Client: The surface my binder covers is a patch of strands and loops, edged by helices, on the arginine repressor from Bacilli.

The target sequence is MKKSERLDLIKKIVLSHDIETQHELLALLKEQGLELTQATISRDMNEIGIVKIPSGSGPYIYGLSQDSGKKITQRPLSIRSSILSISEKNQGLKQHLYLKVVPGNAMVMKRYLYTDFAERIFGVIEDDDSILLLAKTEADADYIRDEVSRWVTNKSS

The starting minibinder, our initial parent sequence, is SSFFGLSKEELRRLLRELREFYRRRLRRMRERAGRSDNPDFDRDQFRYFRDQYRDIYDELMRELRQ

Co-folded model of the target and the binder:
């Protein structure tokens, strides 16, 4: 199967099902005759821009980000609004940021942080729901913190 | 001047923060591996995370040793 056809099938399944985990997504793809490693599905999901979104009163489920320009009934959820909080500047640690993110969105958010701030970032390490970002300088950390804090304040509290 | 511009005390704090983050991530990965029936994915995730952590840790340690 061509990569473009694989990506389209993944999109279709994500849009038509309430999926909480990569394991569930792999199971649905297997039902369609497509067996992938989780390394492949992780890369494909990042390339497509699949993120977790609220499902009302239920758990977060996979969906497409607002940045794809699709009609998502929950308005608006961009990948940048996945950041729930950012650590305050600590005078003992001036060049790190600790970010809390919507569970499952940390890897995609890491990519977007590099897209916006590549020249300022020394390194990023992520978990499912959190990111530790190390900036190259204190000024770089201040810049990133100021920019990212605007993303957090754009949400209703 | 160092690449980060941090004092040795600040570097030690950063190493502690990095280690605590890594240990927390490892615990979650072990919990997921105990429920997973995809050992190739679990192994790739462990390797990917370890390599990222090691690269950052080694650079911070080089700075600390000056």
């Amino acid at each position: 199967m061509k990569k473009s056809e694989r990506l389209d099938l993944i999109k279709k399944i994500v849009l038509s099902h309430d999926i909480e985990t990569q394991h569930e997504l792999l199971a649905l793809l297997k039902e369609q005759g497509l067996e992938l490693t989780q390394a492949t599905i992780s890369r494909d999901m990042n390339e497509i821009g699949i993120v977790k979104i609220p499902s009302g009163s239920g758990p977060y489920i996979y969906g497409l980000s607002q940045d794809s320009g699709k009609k998502i009934t929950q308005r608006p959820l961009s990948i940048r609004s996945s950041i729930l909080s950012i650590s305050e500047k600590n005078q003992g640690l001036k060049q790190h940021l600790y970010l809390k993110v919507v569970p499952g969105n940390a890897m995609v958010m890491k990519r977007y942080l590099y897209t916006d701030f590549a020249e300022r970032i020394f390194g990023v390490i992520e978990d499912d729901d959190s990111i530790l970002l190390l900036a190259k300088t204190e000024a770089d950390a201040d810049y990133i913190r100021d920019e990212v804090s605007r993303w957090v304040t754009n949400k209703s509290s | 001047s160092s690449f980060f511009g941090l004092s040795k005390e600040e570097l030690r704090r950063l190493l502690r923060e990095l280690r605590e983050f890594y240990r927390r991530r490892l615990r979650r990965m072990r919990e997921r591996a105990g429920r997973s029936d995809n050992p190739d994915f679990d192994r790739d995730q462990f390797r990917y995370f370890r390599d990222q952590y090691r690269d950052i840790y080694d650079e911070l340690m080089r700075e600390l040793r000056q």

Consultant: The binder lays two helices across that patch. All structures and outcomes here are computed, with effects judged by comparing predicted interfaces, so nothing is measured. Edited residues always belong to the binder, and the residues they touch to the target.

Client: L18 rests on target I125, Q52 grazes K110 and V124 through E126, and E59 lies against F122. What do L18Q, Q52N and E59L do to the predicted strength of the complex?

Consultant: They weaken it greatly in the prediction, leaving no reliable placement. Putting polar glutamine against greasy I125 may cost a hydrophobic contact, though the edits can't be separated.

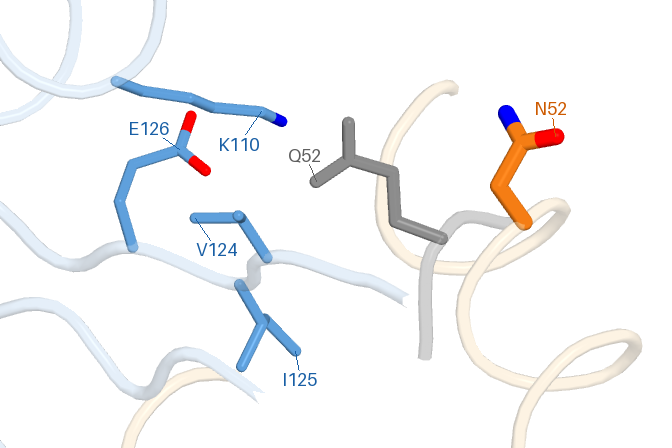
Q52N overlaid on the parent's pose near target K110 and V124 through E126, with the old side chain gray, the new one orange and target residues blue. Throughout, dashed lines are the polar contacts of just the one model drawn; the text goes by what most predictions agree on, which may be fewer bonds.

Client: E17 leans on target L93, D44 brushes A39, and E59 meets F122. What happens to modelled binding with E17K, D44N and E59F?

Consultant: Modelled binding gets weaker, and the pose becomes uncertain. Like leucine, phenylalanine at 59 accompanies a loss, so a greasier partner for F122 may be unhelpful.

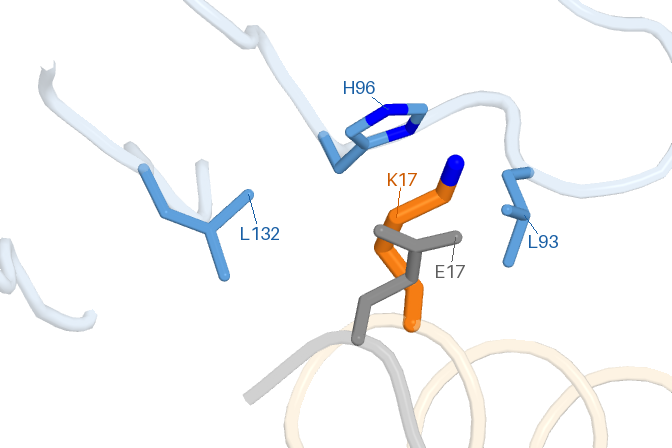
E17K beside target L93, H96 and L132.

Client: Do E17D, F41W and L60M undermine what the parent sequence does well? E17 touches target L93, F41 sits on Q38, and L60 just reaches L134.

Consultant: Yes, they are predicted to undermine it, with no dependable pose. Aspartate may be too short or tryptophan too bulky.

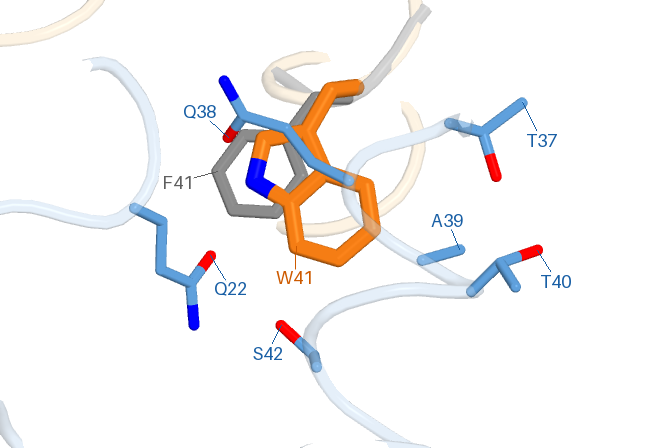
F41W overlaid on the parent's pose near target Q22, Q38 and S42.

Client: R24 hydrogen-bonds to target Y98, Q52 skims the strand around I125, and I56 covers G123. Assess whether R24Y, Q52N and I56V are likely to gain or lose affinity.

Consultant: They are predicted to lose affinity, and the placement is unclear. Both second-helix edits shorten side chains, possibly leaving gaps over the strand.

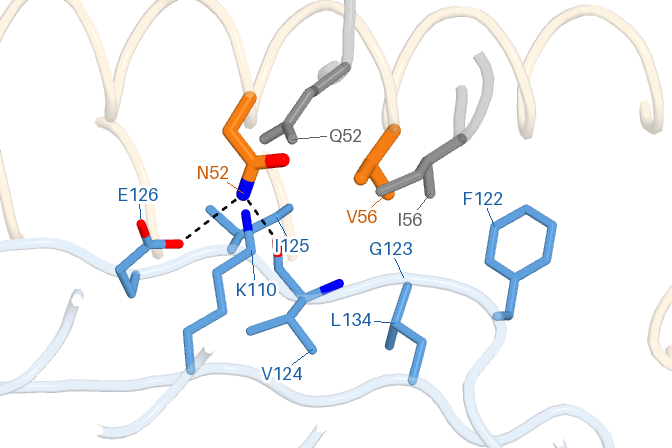
Q52N and I56V near target K110 and F122 through E126.

Client: G5 grazes target Q95, R13 lies on L93, and R28 forms salt bridges with D127 and D129. How do G5A, R13V and R28Y affect the complex?

Consultant: They weaken the predicted complex, which has no settled arrangement. Tyrosine cannot supply arginine's positive charge to those aspartates, one plausible cause.

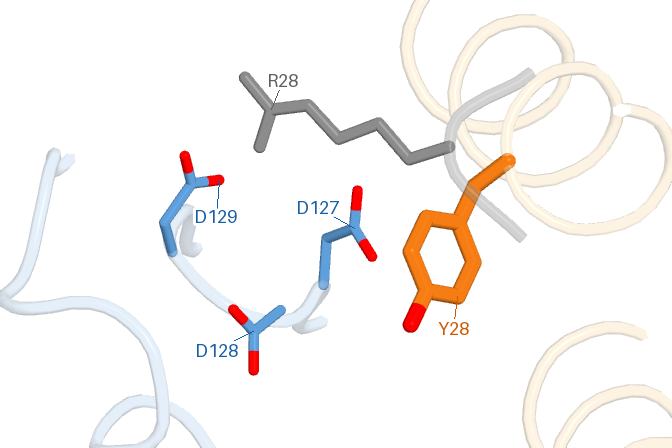
R28Y beside target D127, D128 and D129.

Client: E10 lightly touches the target loop from Q91 to K94, and F41 rests on Q38. What happens if we go with E10G and F41H?

Consultant: Computed binding gets weaker, without a trustworthy pose. Glycine may loosen the first helix, while histidine offers a smaller, more polar ring.

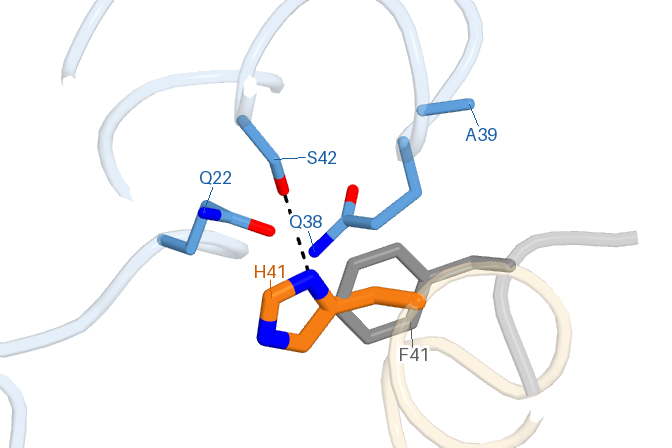
F41H near target Q22, Q38, A39 and S42.

Client: Do E10M and R28Q undermine the parent sequence? They replace the glutamate beside that loop and the arginine paired with target D127 and D129.

Consultant: Yes, severely, in the prediction, and no clear pose emerges. Methionine suits a helix, so losing either charge seems a likelier explanation than helix disruption.

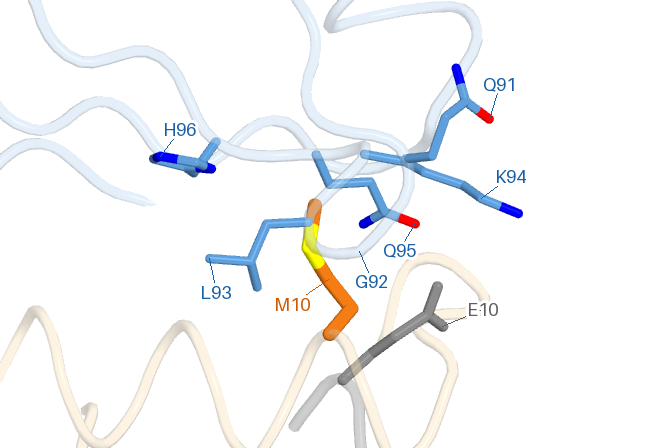
E10M overlaid on the parent's pose beside target Q91 through H96.

Client: R28 pairs with those aspartates, D37 brushes target H23, and I56 lies over G123. Would R28L, D37K and I56D gain or lose affinity?

Consultant: They are expected to lose a great deal, with the binder's position unresolved. The design removes salt bridges and puts a charge against a largely nonpolar strand, and either could be costly.

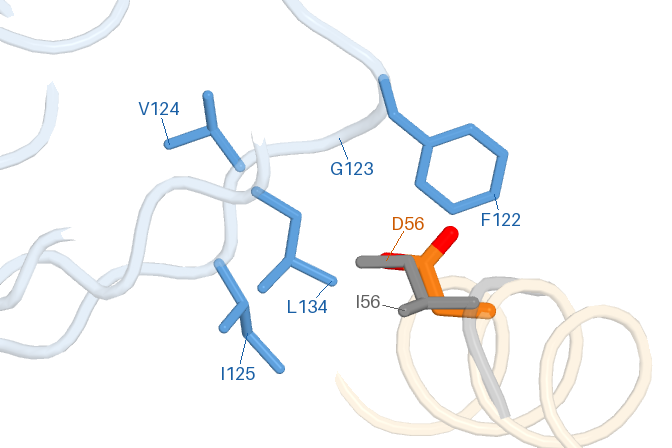
I56D overlaid on the parent's pose near target F122 through I125 and L134.

Client: R13 contacts target L93, and R25 lies against D127 in a salt bridge. What do R13E and R25F do to the complex?

Consultant: They weaken it in the prediction, and the pose is doubtful. Phenylalanine offers D127 no hydrogen bond, though the charge reversal at 13 could also matter.

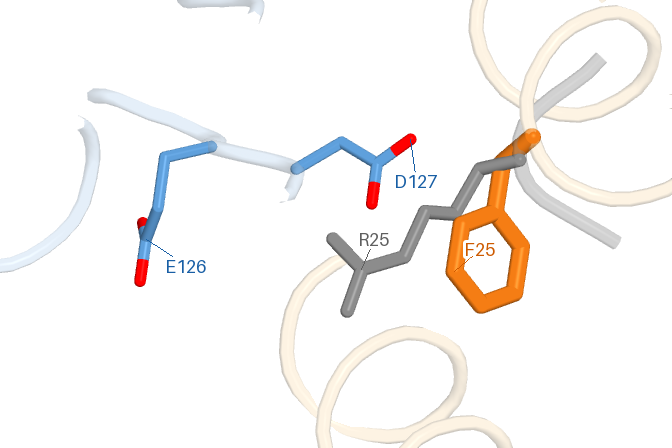
R25F beside target E126 and D127.

Client: What happens with R25Y and Q52Y? R25 pairs with target D127, while Q52 sits lightly by K110 and V124 through E126.

Consultant: Predicted binding gets much weaker, with no credible placement. Two rigid rings may fit poorly where flexible polar side chains lie along the strand.

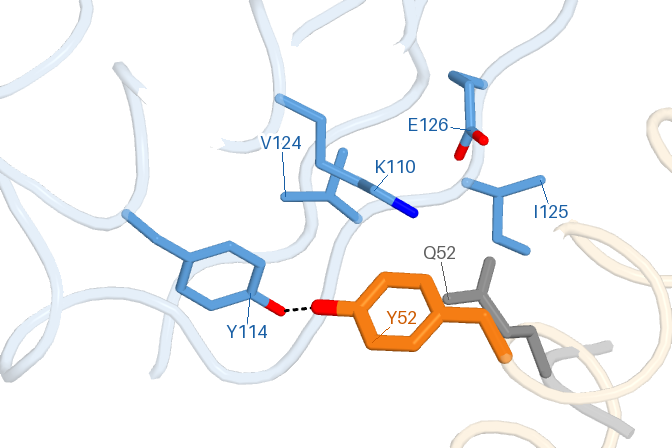
Q52Y near target K110, Y114 and V124 through E126.

Client: D37, Q52 and L60 make only glancing contact, with target H23, the I125 strand and L134 respectively. Do D37N, Q52T and L60Y undermine the parent sequence?

Consultant: Yes, the predicted loss is large and the pose uncertain. Such faint contacts don't explain it, although threonine's branching could strain the helix. The starting design remains the parent sequence.

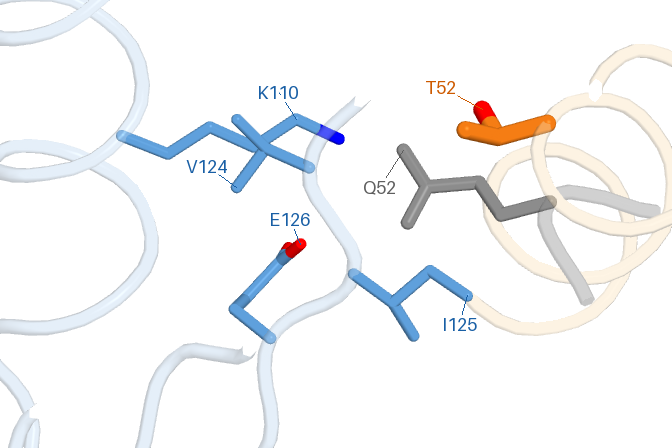
Q52T near target K110 and V124 through E126.

Client: L6 rests against target Q95, and R25 has its salt bridge to D127. Assess whether L6M and R25Q are likely to gain or lose affinity.

Consultant: They are predicted to gain substantially, and both enter the parent sequence. M6 keeps the Q95 contact, and Q25 hydrogen-bonds to D127. Binder F4 now meets target K136, and binder M29 meets D127. Binder R28 trades its D127 salt bridge for a hydrogen bond to S130, while binder F21 leaves E126 and D127. Perhaps glutamine, unlike the rings, keeps a polar link while letting the helix resettle, but M6 may share the credit.

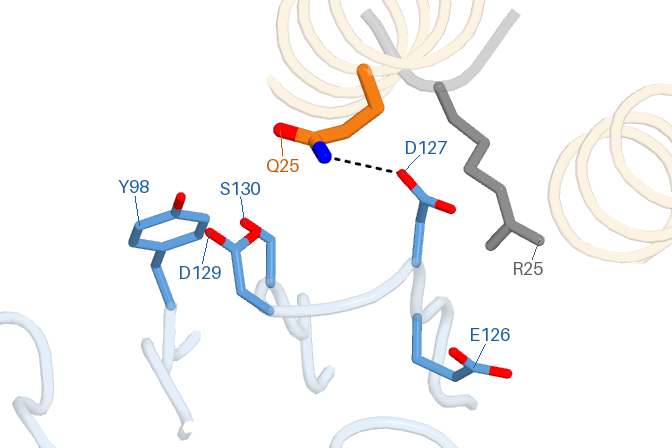
R25Q near target Y98, E126, D127, D129 and S130.

Client: In this parent sequence, G5 has no consistent contact, F41 nestles among target Q22, H23, L26 and Q38, and Y48 hydrogen-bonds to E126. What do G5R, F41E and Y48H do to the complex?

Consultant: They weaken the modelled complex. R5 finds no lasting partner, and E41 retains only Q38. H48 keeps the E126 bond and touches M107, while binder Q52 settles against E126. The lost ring packing at 41 is the likeliest cause.

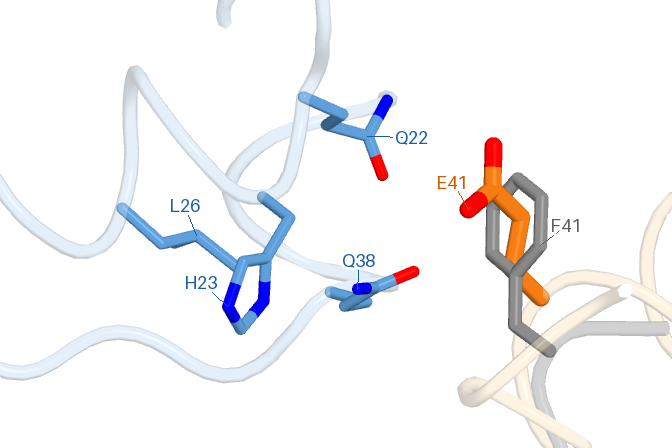
F41E near target Q22, H23, L26 and Q38.

Client: M29 lies on target D127, and R32 forms salt bridges with D127 and D128. What happens if we go with M29R and R32Y?

Consultant: Predicted binding gets weaker. R29 pairs with D127, but Y32 holds no stable contact. Binder R28 also loses its bond to S130, and binder F49 leaves E126. Moving the positive charge apparently fails to compensate.

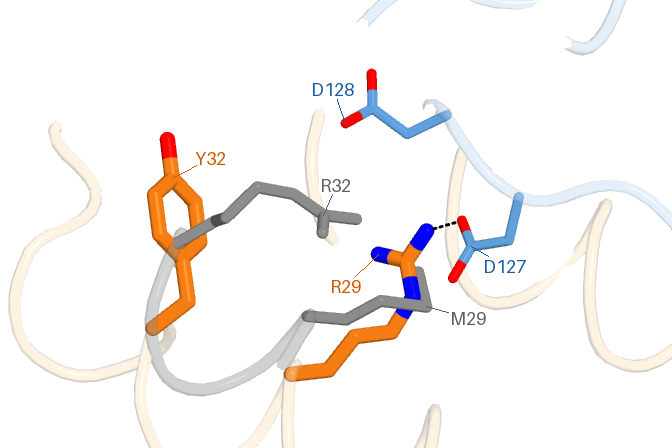
M29R and R32Y beside target D127 and D128.

Client: G5 has no regular partner, D44 grazes target Q38, and E59 lies against F122. Do G5R, D44G and E59D undermine the parent sequence?

Consultant: No, they are predicted to build on it, and all are carried forward. R5 still lacks a partner, G44 grazes Q38, and D59 stays on F122. Elsewhere, binder M6 gains F122, E10 gains Q95 and E17 gains H96. This suggests a subtle reseating, but the edited residues' own contacts don't explain the gain.

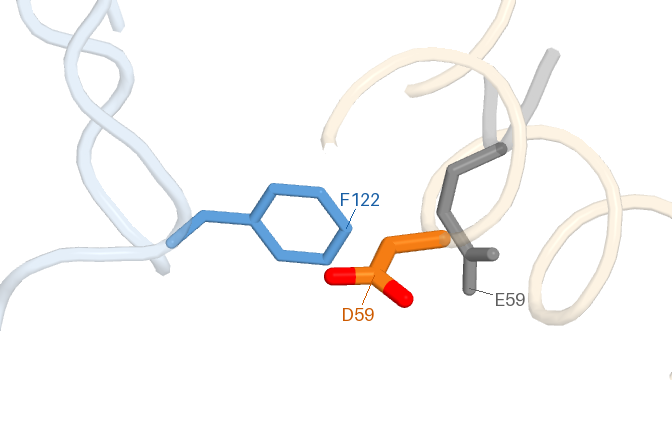
E59D beside target F122.

Client: R13 now hydrogen-bonds to the backbone of target G92. F21 sits among Y98, I125 and S130 through L132, and F41 among Q22, H23, L26 and Q38. Would R13N, F21Y and F41K gain or lose affinity?

Consultant: They are expected to lose heavily, with no reliable pose. Tyrosine may push a hydroxyl into a snug hydrophobic site, asparagine may fall short of G92, and lysine gives up the ring at 41.

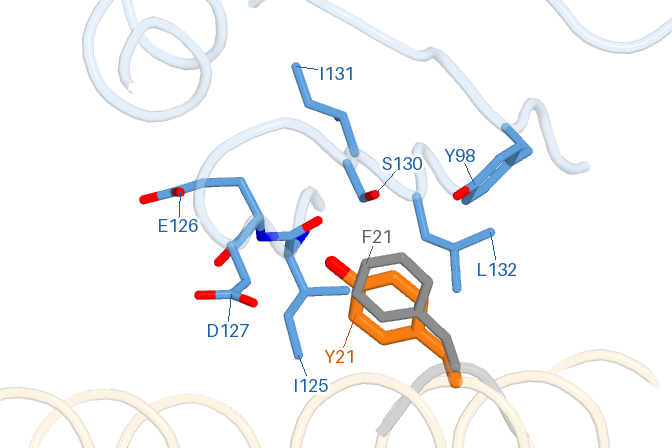
F21Y overlaid on the parent's pose near target Y98, I125 through D127 and S130 through L132.

Client: E10 rests on target Q95, and F41 occupies its site by Q22, H23, L26 and Q38. What do E10A and F41E do to the complex?

Consultant: They weaken it sharply in the prediction, and the placement is unresolved. The earlier design containing F41E keeps a pose, so trimming E10 may add to the damage, though the other residues differ too.

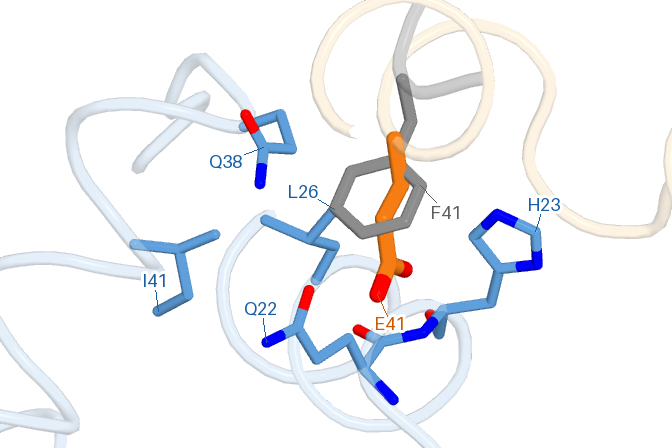
F41E overlaid on the parent's pose near target Q22, H23, L26, Q38 and I41.

Client: Which design comes out best overall?

Consultant: The one carrying G5R, L6M, R25Q, D44G and E59D. Its predicted binding is far better than the start's, and its interface is confidently modelled.

Its sequence is SSFFRMSKEELRRLLRELREFYRRQLRRMRERAGRSDNPDFDRGQFRYFRDQYRDIYDDLMRELRQ

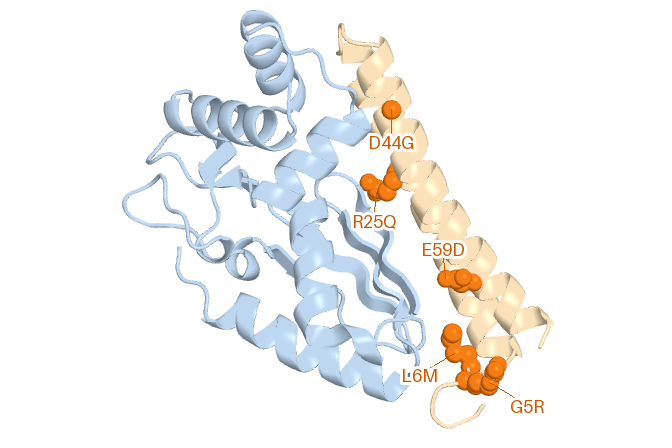
The final complex, with the target pale blue, the binder pale orange and side chains that differ from the start as orange spheres.

Client: What does this target want from a binder?

Consultant: The predictions favor a hydrophobic center, with binder L18, F21, F49 and I56 around target I125, and binder F41 against the helical site at H23 and L26. At the target's acidic loop, D127 through D129, they favor glutamine at binder position 25 and arginines at 28 and 32. Along the edges, they favor binder M6 and D59 by target F122, E10 by Q95, R13 reaching G92, E17 by H96, and Q52 bonding to K110 and the E126 backbone.

They disfavor polar substitutions in the center, rings at 25, large hydrophobic residues at 59, and the replacements tried for E10, R13, R28, F41 and Q52. Since every design combines edits, each preference remains an inference.